Client: The target is the TBP-related factor-like protein from Teleopsis dalmanni.

Target sequence: MSVLNMAEEILANMEVKNISATFNLGMEVDLFYIYCRTRNSEYSPRDFPGLRMRMRIPVSCALIFKSGKVNVVGTKNEADARLASHKYTKLLQKIGLNVVFKDYKLNNIVATIDVHFPIELEELNRRHMQFTSYEPEVFASLSYRLPNMVFNIFASGKLVVTGAKSRDAIKDAFEYIYKALVALK

Starting minibinder: MNKDLNRRMQKEFYKLRDKGFDWLEAKEKIYKKFGKELAKNEKNPFIDNPDLEDPYEGFEKYFEQ

Folding the sequences together gives this model.
């Protein structure tokens, strides 16, 4: 009970660093057409098959593919990820493409969490070796792998979460891991 | 959509890239060559998004009448 309450307090200060979302324009698109009619686009098809487009509000980068698939990265909350995705769709409509906004999905949340106490990484690795990778000669952090996300755990008590598809998934995974970390104190 | 204009611009793009111009240099040269024709033939030939990072400052001149 008090351990779970402490986990909730720690999660209240979690910082989302990046969100990756995808959506579909509903049709194939001519990337060169887009490139020539937009100031904010980079297209080097011999180096990368997609068109790259950036905006500041919200700060984001869209990767647009000939198939009509779009990947939006660089936003720091769910509302901005959706807002940016809509803005890219509207921009493409304004240049004359008959595209739509469909199949929007959040794919990846990168976040940081601080538990505010040091972690004995070698002991964590020993106790939980079925979930962990710890190679301090290569990386300072311990990788704690769960089915759909990874926690990179530092001796300082700082954690980096990658691969999560929702904040609720992070919450559930962190409540499990936090119990393991507290047991090491 | 003007397919002939788009085809001519695309041909010029690949020619410029073959000469070693990067994507930004190539875009500037395409606007210099085709910008007035593009502006004449299309309602929104160039979308300036004020929320951009601005790597293209100065391109507006190629679309002026």
């Amino acid at each position: 009970m008090s351990v779970l309450n402490m986990a909730e307090e720690i999660l209240a200060n979690m910082e989302v660093k990046n969100i990756s979302a995808t959506f579909n324009l509903g049709m194939e698109v001519d990337l060169f057409y887009i490139y020539c009619r937009t100031r904010n686009s980079e297209y080097s098809p011999r180096d990368f098959p997609g068109l790259r487009m950036r905006m500041r509000i919200p700060v984001s980068c869209a990767l647009i593919f000939k198939s009509g698939k779009v990947n939006v990265v660089g936003t720091k909350n769910e509302a901005d990820a959706r807002l940016a995705s809509h803005k890219y769709t509207k921009l493409l409509q304004k240049i004359g493409l008959n595209v739509v906004f469909k199949d929007y999905k959040l794919n990846n949340i990168v976040a940081t969490i601080d538990v505010h106490f040091p972690i004995e990484l070698e002991e964590l690795n020993r106790r939980h070796m079925q979930f962990t990778s710890y190679e301090p000669e290569v990386f300072a952090s311990l990788s704690y792998r769960l089915p759909n996300m990874v926690f990179n755990i530092f001796a300082s008590g700082k954690l980096v979460v990658t691969g999560a598809k929702s904040r609720d998934a992070i919450k559930d995974a962190f409540e499990y891991i936090y119990k393991a970390l507290v047991a090491l104190k | 959509m003007n397919k002939d204009l788009n085809r001519r611009m695309q041909k010029e793009f690949y020619k410029l890239r073959d000469k070693g111009f990067d994507w930004l240099e190539a875009k500037e040269k395409i606007y210099k060559k085709f910008g007035k024709e593009l502006a004449k033939n299309e309602k929104n030939p160039f979308i300036d998004n004020p929320d951009l990072e601005d790597p293209y400052e100065g391109f507006e001149k190629y679309f002026e009448q």

Consultant: All structures here are computed, so every effect on binding is a prediction rather than a measurement.

Client: The first step pairs Asn6Glu with Tyr14Phe in the binder's first helix. Asn6 hydrogen-bonds to target Asp30, and Tyr14 rests against target Pro45. What happens?

Consultant: Predicted binding is greatly reduced, and no reliable complex emerges. Glutamate may be repelled by the equally negative Asp30, though the two substitutions cannot be separated. The starting design remains the reference, the best so far.

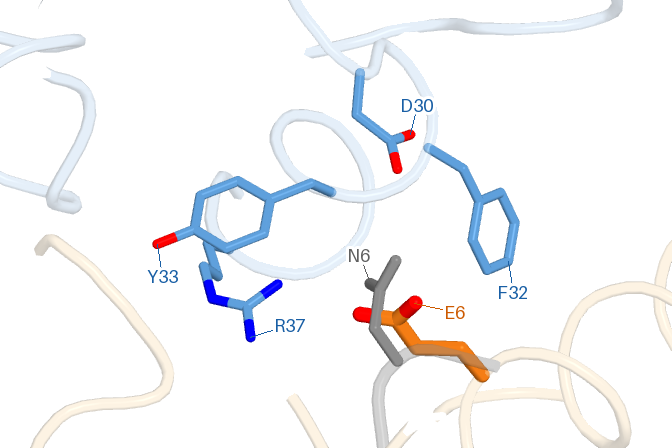
Asn6Glu near target Asp30, Phe32, Tyr33 and Arg37, with the old side chain gray, the new one orange and target residues blue. Throughout, dashed lines are the polar contacts of just the one model drawn; some don't hold up in repeat predictions, and the text doesn't count them.

Client: What about Tyr31Gln with Glu60Lys? Tyr31, in the second helix, touches target Cys36 and hydrogen-bonds to its backbone, while Glu60, in the third, forms a salt bridge with target Arg39.

Consultant: The pair reduces predicted binding and leaves the pose uncertain. Losing the ring could matter, as could putting a positive charge beside Arg39.

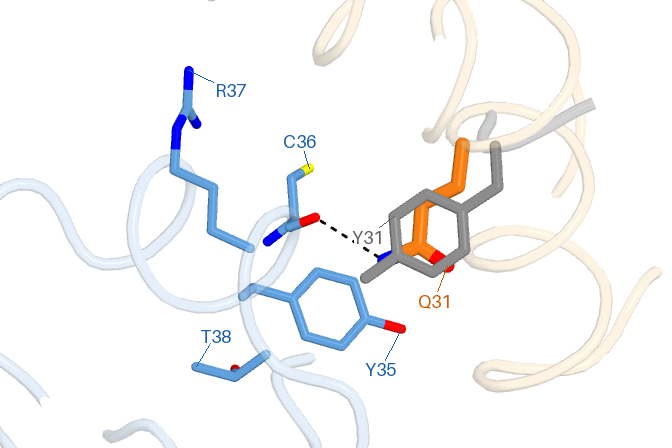
Tyr31Gln with target Tyr35, Cys36, Arg37 and Thr38.

Client: Met9 lies against target Phe32 and Cys36. How does Met9Arg fare?

Consultant: Predicted binding is sharply reduced, with no trustworthy placement of the binder. That nonpolar patch probably accommodates methionine much better than a charged group.

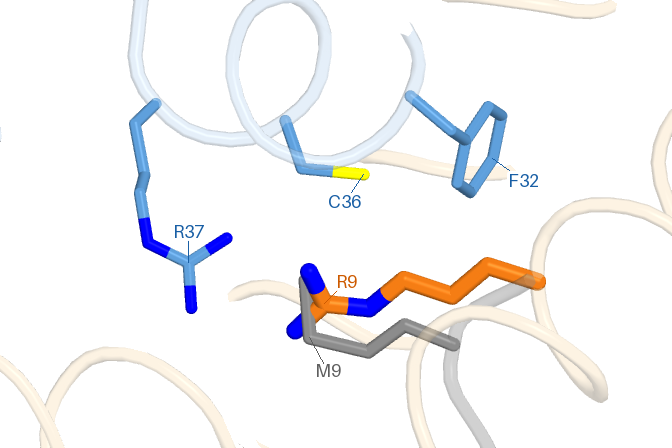
Met9Arg beside target Phe32, Cys36 and Arg37.

Client: Next come Phe21Tyr, Leu38Met and Glu53Tyr. Phe21 has no lasting target contact, Leu38 grazes target Cys36 and Arg37, and Glu53, in a loop, leans on target Arg54.

Consultant: Together they reduce predicted binding. The model cannot settle on a pose, so contacts do not show which is responsible.

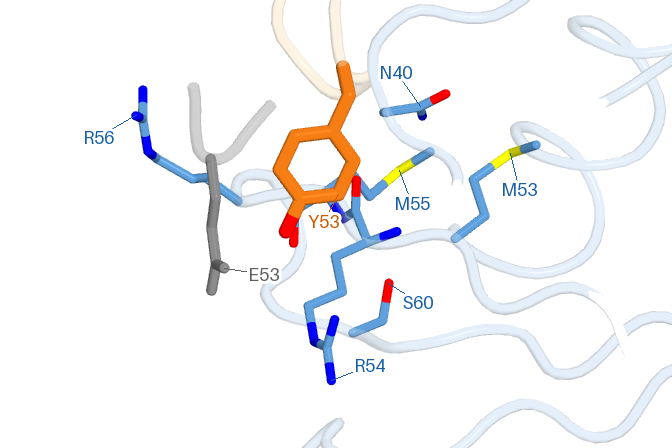
Glu53Tyr, overlaid on the reference pose, near target Asn40, Arg54, Met55 and Arg56.

Client: And Arg17Leu? Arg17, in the first helix, hydrogen-bonds to target Ser44 and forms a salt bridge with target Asp47.

Consultant: Predicted binding is essentially unchanged, so the reference stays. Leucine settles against target Pro45 and Arg46, and binder Pro50 gains a backbone hydrogen bond to target Arg56. These may offset the lost polar contacts.

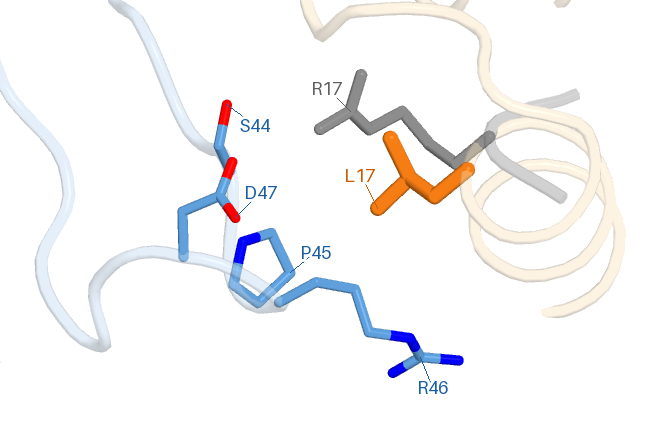
Arg17Leu with target Ser44, Pro45, Arg46 and Asp47.

Client: What does Glu53Tyr do alone, replacing the glutamate against target Arg54?

Consultant: It reduces predicted binding, and the pose is unresolved. An acid may suit this arginine-rich surface, at least with the binder's loop as it stands.

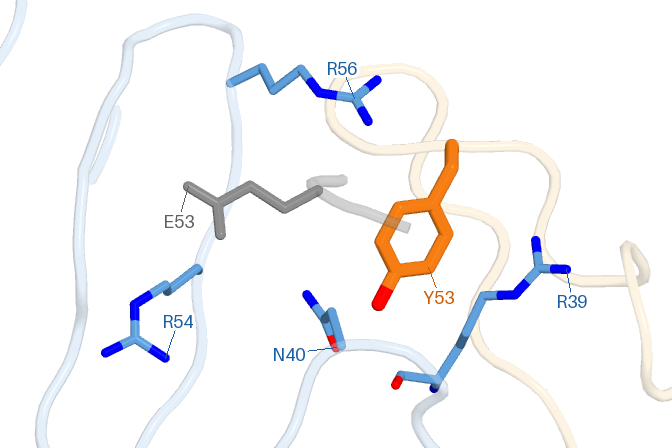
Glu53Tyr, superimposed on the reference pose, among target Arg39, Asn40, Arg54 and Arg56.

Client: Now Asn6Leu with Ile47Thr. Asn6 bonds to target Asp30. Ile47, in the loop, pairs its backbone with target Arg37 and nestles against target Leu91, Lys94 and Ile95.

Consultant: Predicted binding is greatly reduced, without a dependable complex. Leucine's side chain cannot hydrogen-bond, and threonine offers less nonpolar surface, so either could contribute.

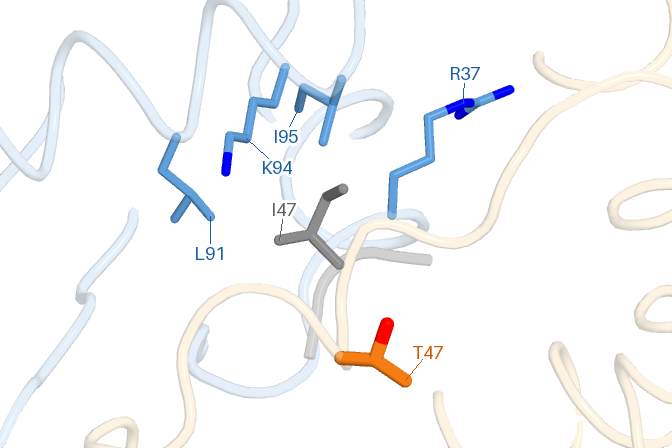
Ile47Thr, placed on the reference pose, with target Arg37, Leu91, Lys94 and Ile95.

Client: Trp23, in the second helix, covers target Tyr35, Ser41 and Glu42, with a backbone hydrogen bond to Tyr35. What follows from Trp23Gly?

Consultant: Reduced predicted binding, and no convincing pose. Glycine removes the whole ring and may also loosen the helix.

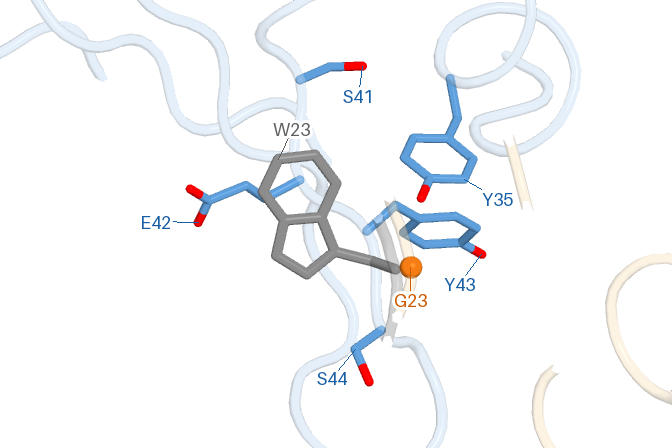
Trp23Gly beside target Tyr35, Ser41, Glu42, Tyr43 and Ser44.

Client: Suppose Leu38Met, Phe46Leu and Glu53Tyr come together. Leu38 skims target Cys36 and Arg37, loop residue Phe46 rests on target Arg39, and Glu53 meets target Arg54.

Consultant: Predicted binding is improved, and this becomes the reference. Met38 lies against target Arg37, Leu46 spans target Arg37, Thr38 and Arg39, and Tyr53 only brushes target Asn40. Binder Arg17 loses its bonds to target Ser44 and Asp47. A closer fit around Arg37 may explain the gain, but no substitution earns sole credit. Notably, the other two belonged to a setback without Phe46Leu, so context matters.

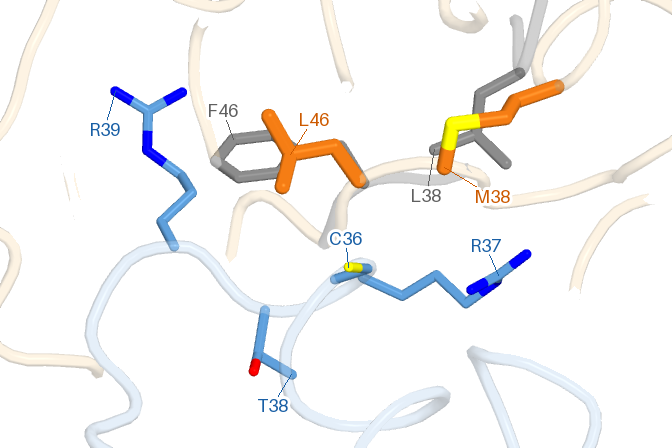
Phe46Leu and Leu38Met along target Cys36, Arg37, Thr38 and Arg39.

Client: How about Asn6Tyr with Glu60Arg? Asn6 now touches target Tyr33 as well as bonding to Asp30, and Glu60 pairs with target Arg39.

Consultant: Here predicted binding is heavily reduced, and the binder has no reliable position. Tyrosine may be too bulky, or the new arginine may repel Arg39. Both positive replacements for Glu60 accompany losses, though neither appears alone.

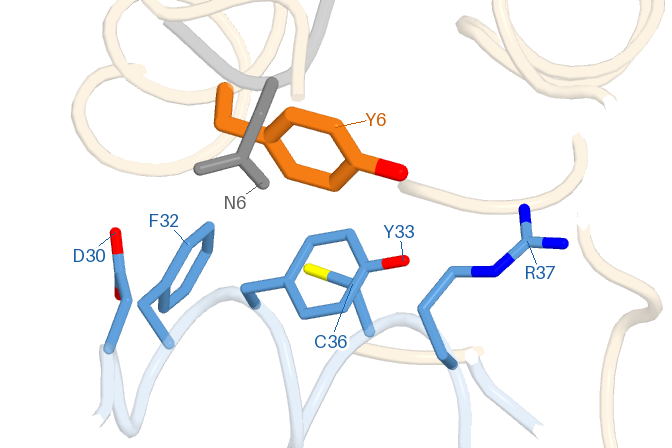
Asn6Tyr near target Asp30, Phe32, Tyr33, Cys36 and Arg37.

Client: Loop residue Asn49 makes only glancing contact with target Leu91. What does Asn49Asp do?

Consultant: It improves predicted binding and joins the reference. Asp49 just reaches target Lys94. Elsewhere, binder Trp23 adds contacts with target Tyr43 and Pro45, and binder Tyr53 with target Arg54. Attraction to a positive surface is plausible, but no salt bridge appears to confirm it.

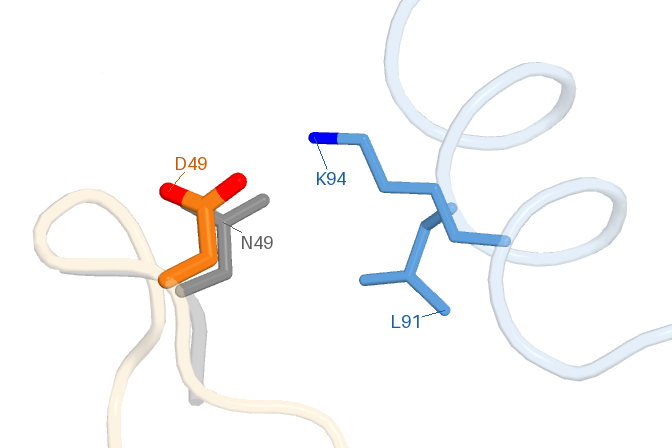
Asn49Asp with target Leu91 and Lys94.

Client: What about Arg17Leu on this reference, where Arg17 sits near the like charge of target Arg46?

Consultant: Predicted binding is again about unchanged, and the substitution is left out. Leucine meets target Pro45 and Arg46. Binder Phe13 and Tyr14 gain contact with Pro45 while binder Trp23 loses it, suggesting an even trade.

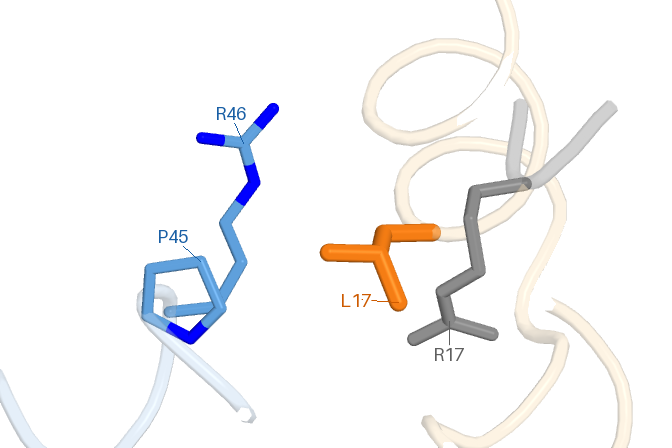
Arg17Leu beside target Pro45 and Arg46.

Client: The next step combines Gln10Asp, Lys27Arg and Glu57Asp. Gln10 touches target Phe32, and Glu57 has no regular partner. Lys27, in the second helix, hydrogen-bonds to the backbone of target Tyr35 and Thr38 and contacts Tyr35 and Cys36.

Consultant: Predicted binding is reduced. Asp10 still touches Phe32, Arg27 keeps those hydrogen bonds but loses Cys36, and Asp57 gains a salt bridge with target Arg39. The contacts offer no clear explanation, though a charge against Phe32 could be costly.

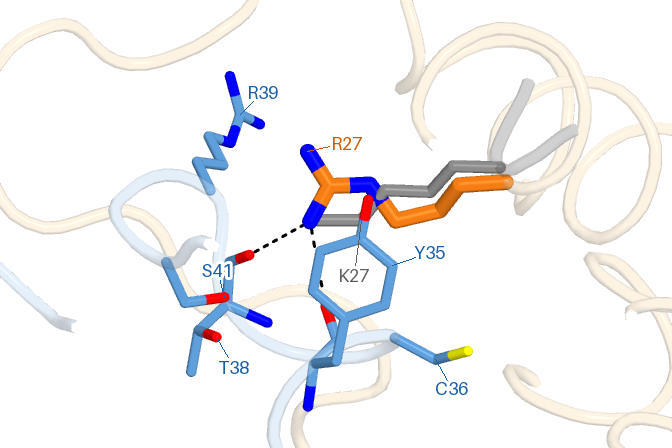
Lys27Arg with target Tyr35, Cys36, Thr38, Arg39 and Ser41.

Client: And Asp18Glu with Pro45Trp? Binder Asp18 forms a salt bridge with target Arg46, and binder Pro45, in the loop, lightly touches target Cys36 and Arg37.

Consultant: The reduction in predicted binding is large. Glu18 holds no stable contact, Trp45 stays marginal, and binder Ile47 loses touch with target Thr38. The missing salt bridge, a loop deprived of proline's stiffness, or both could be responsible.

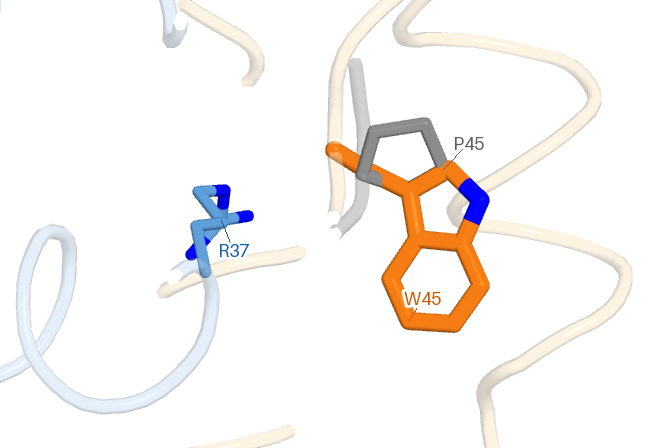
Pro45Trp near target Arg37.

Client: What if Asn6His accompanies Arg17Leu? Asn6 bonds to target Asp30 and touches Tyr33, while Arg17 remains near target Arg46.

Consultant: Predicted binding is improved, and both enter the reference. His6 keeps Asn6's contacts and adds target Phe32, while Leu17 rests on target Pro45 and Arg46. Since Arg17Leu alone is neutral, histidine probably makes the difference, perhaps with leucine's help. Its compact ring can both hydrogen-bond and lie against aromatic neighbors.

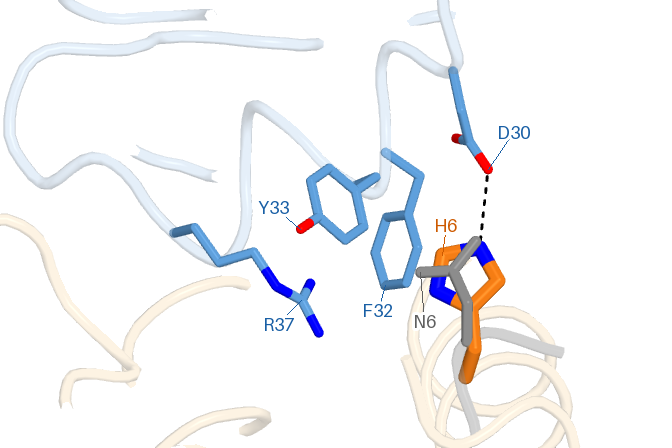
Asn6His among target Asp30, Phe32, Tyr33 and Arg37.

Client: Lys27 now hydrogen-bonds to the backbone of target Tyr35, Thr38 and Ser41, and to Ser41's side chain. What comes of Lys27Ile?

Consultant: Predicted binding is reduced, so lysine stays. Isoleucine touches target Tyr35 and Cys36 but makes none of those bonds. This spot seems to need a long side chain that donates hydrogen bonds.

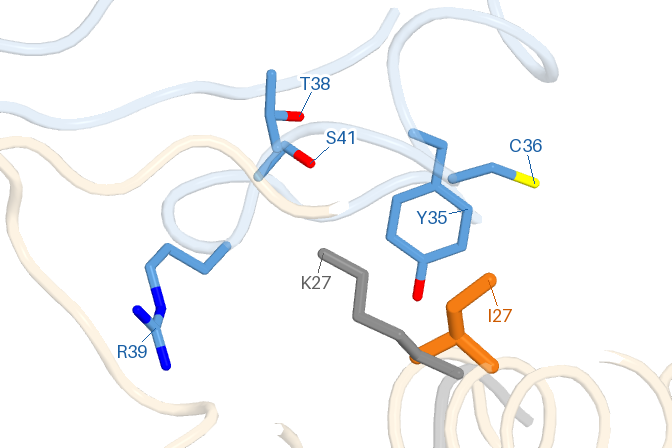
Lys27Ile beside target Tyr35, Cys36, Thr38, Arg39 and Ser41.

Client: How does Trp23His compare, given Trp23's contacts with target Tyr35, Ser41 and Glu42?

Consultant: It leaves predicted binding roughly unchanged and is not carried forward. Histidine keeps the backbone bond, adds another hydrogen bond to Tyr35, and touches target Tyr35, Glu42 and Tyr43, although binder Lys27 loses some bonds. A smaller ring apparently suffices where glycine does not.

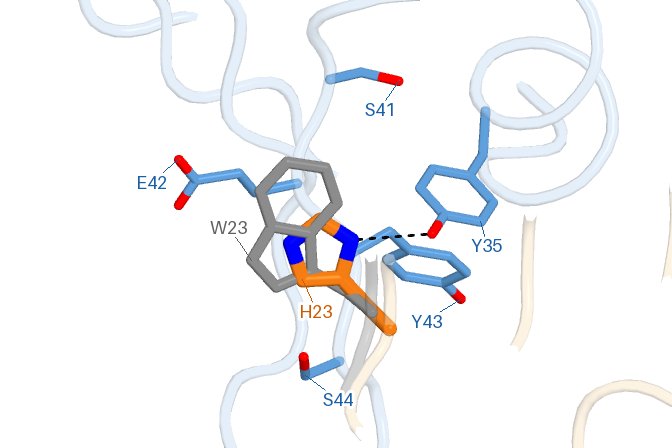
Trp23His with target Tyr35, Ser41, Glu42, Tyr43 and Ser44.

Client: And Leu17Ser, replacing the leucine against target Pro45 and Arg46?

Consultant: Predicted binding is effectively unchanged, and the reference keeps leucine. Serine scarcely reaches Arg46. With arginine, leucine and serine performing similarly, this position seems to contribute little.

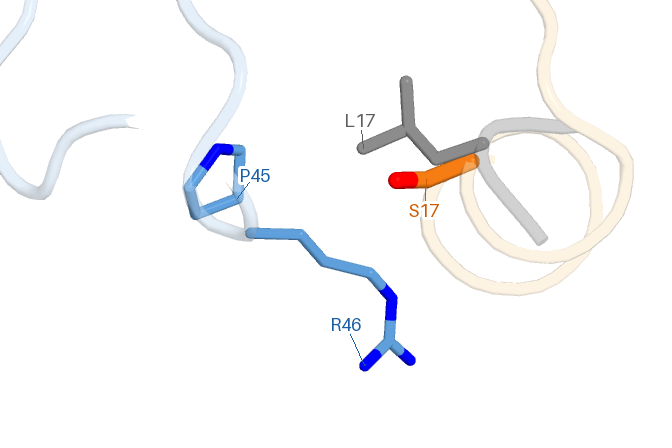
Leu17Ser near target Pro45 and Arg46.

Client: Which design is best overall?

Consultant: The one carrying Asn6His, Arg17Leu, Leu38Met, Phe46Leu, Asn49Asp and Glu53Tyr. Its predicted binding is greatly improved over the start, and its interface is modeled with confidence.

Final sequence: MNKDLHRRMQKEFYKLLDKGFDWLEAKEKIYKKFGKEMAKNEKNPLIDDPDLYDPYEGFEKYFEQ

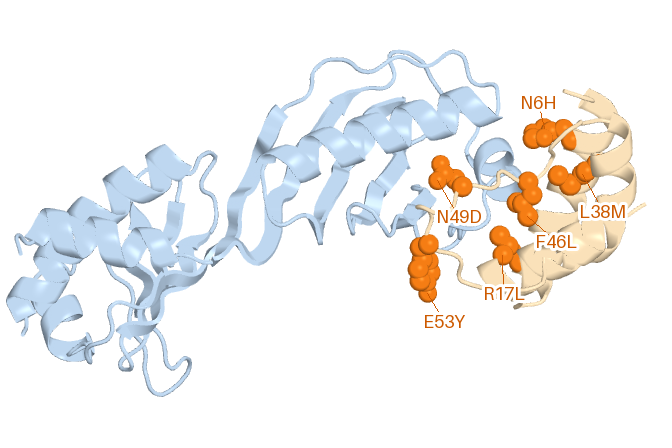
The whole final complex, with the target pale blue, the binder pale orange and side chains that differ from the start as orange spheres.

Client: So what does this target want from a binder?

Consultant: The predictions favor nonpolar coverage of target Phe32, Tyr35 and Cys36, supplied by binder Met9, Phe13 and Tyr31, with a ring at position 23. Binder position 6 does best with histidine bonding to target Asp30, and position 27 with lysine reaching the target's backbone.

In the binder's loop, they favor Leu46, together with Met38 from the second helix, against target Arg37, and Ile47 against target Leu91 and Ile95. Acids suit the positive surroundings: binder Asp18 at target Arg46, Asp54 and Glu60 at target Arg39, Asp51 at target Lys87, and Asp49 near target Lys94. Several of these preferences rest only on contacts or combined substitutions. Binder position 17 is tolerant, while Tyr53 depends on context.

The clearest things to avoid in the binder are arginine at 9, glycine at 23 and isoleucine at 27. With less certainty, the predictions also disfavor a positive charge at 60, glutamate, leucine or tyrosine at 6, threonine at 47, and Asp18Glu combined with Pro45Trp.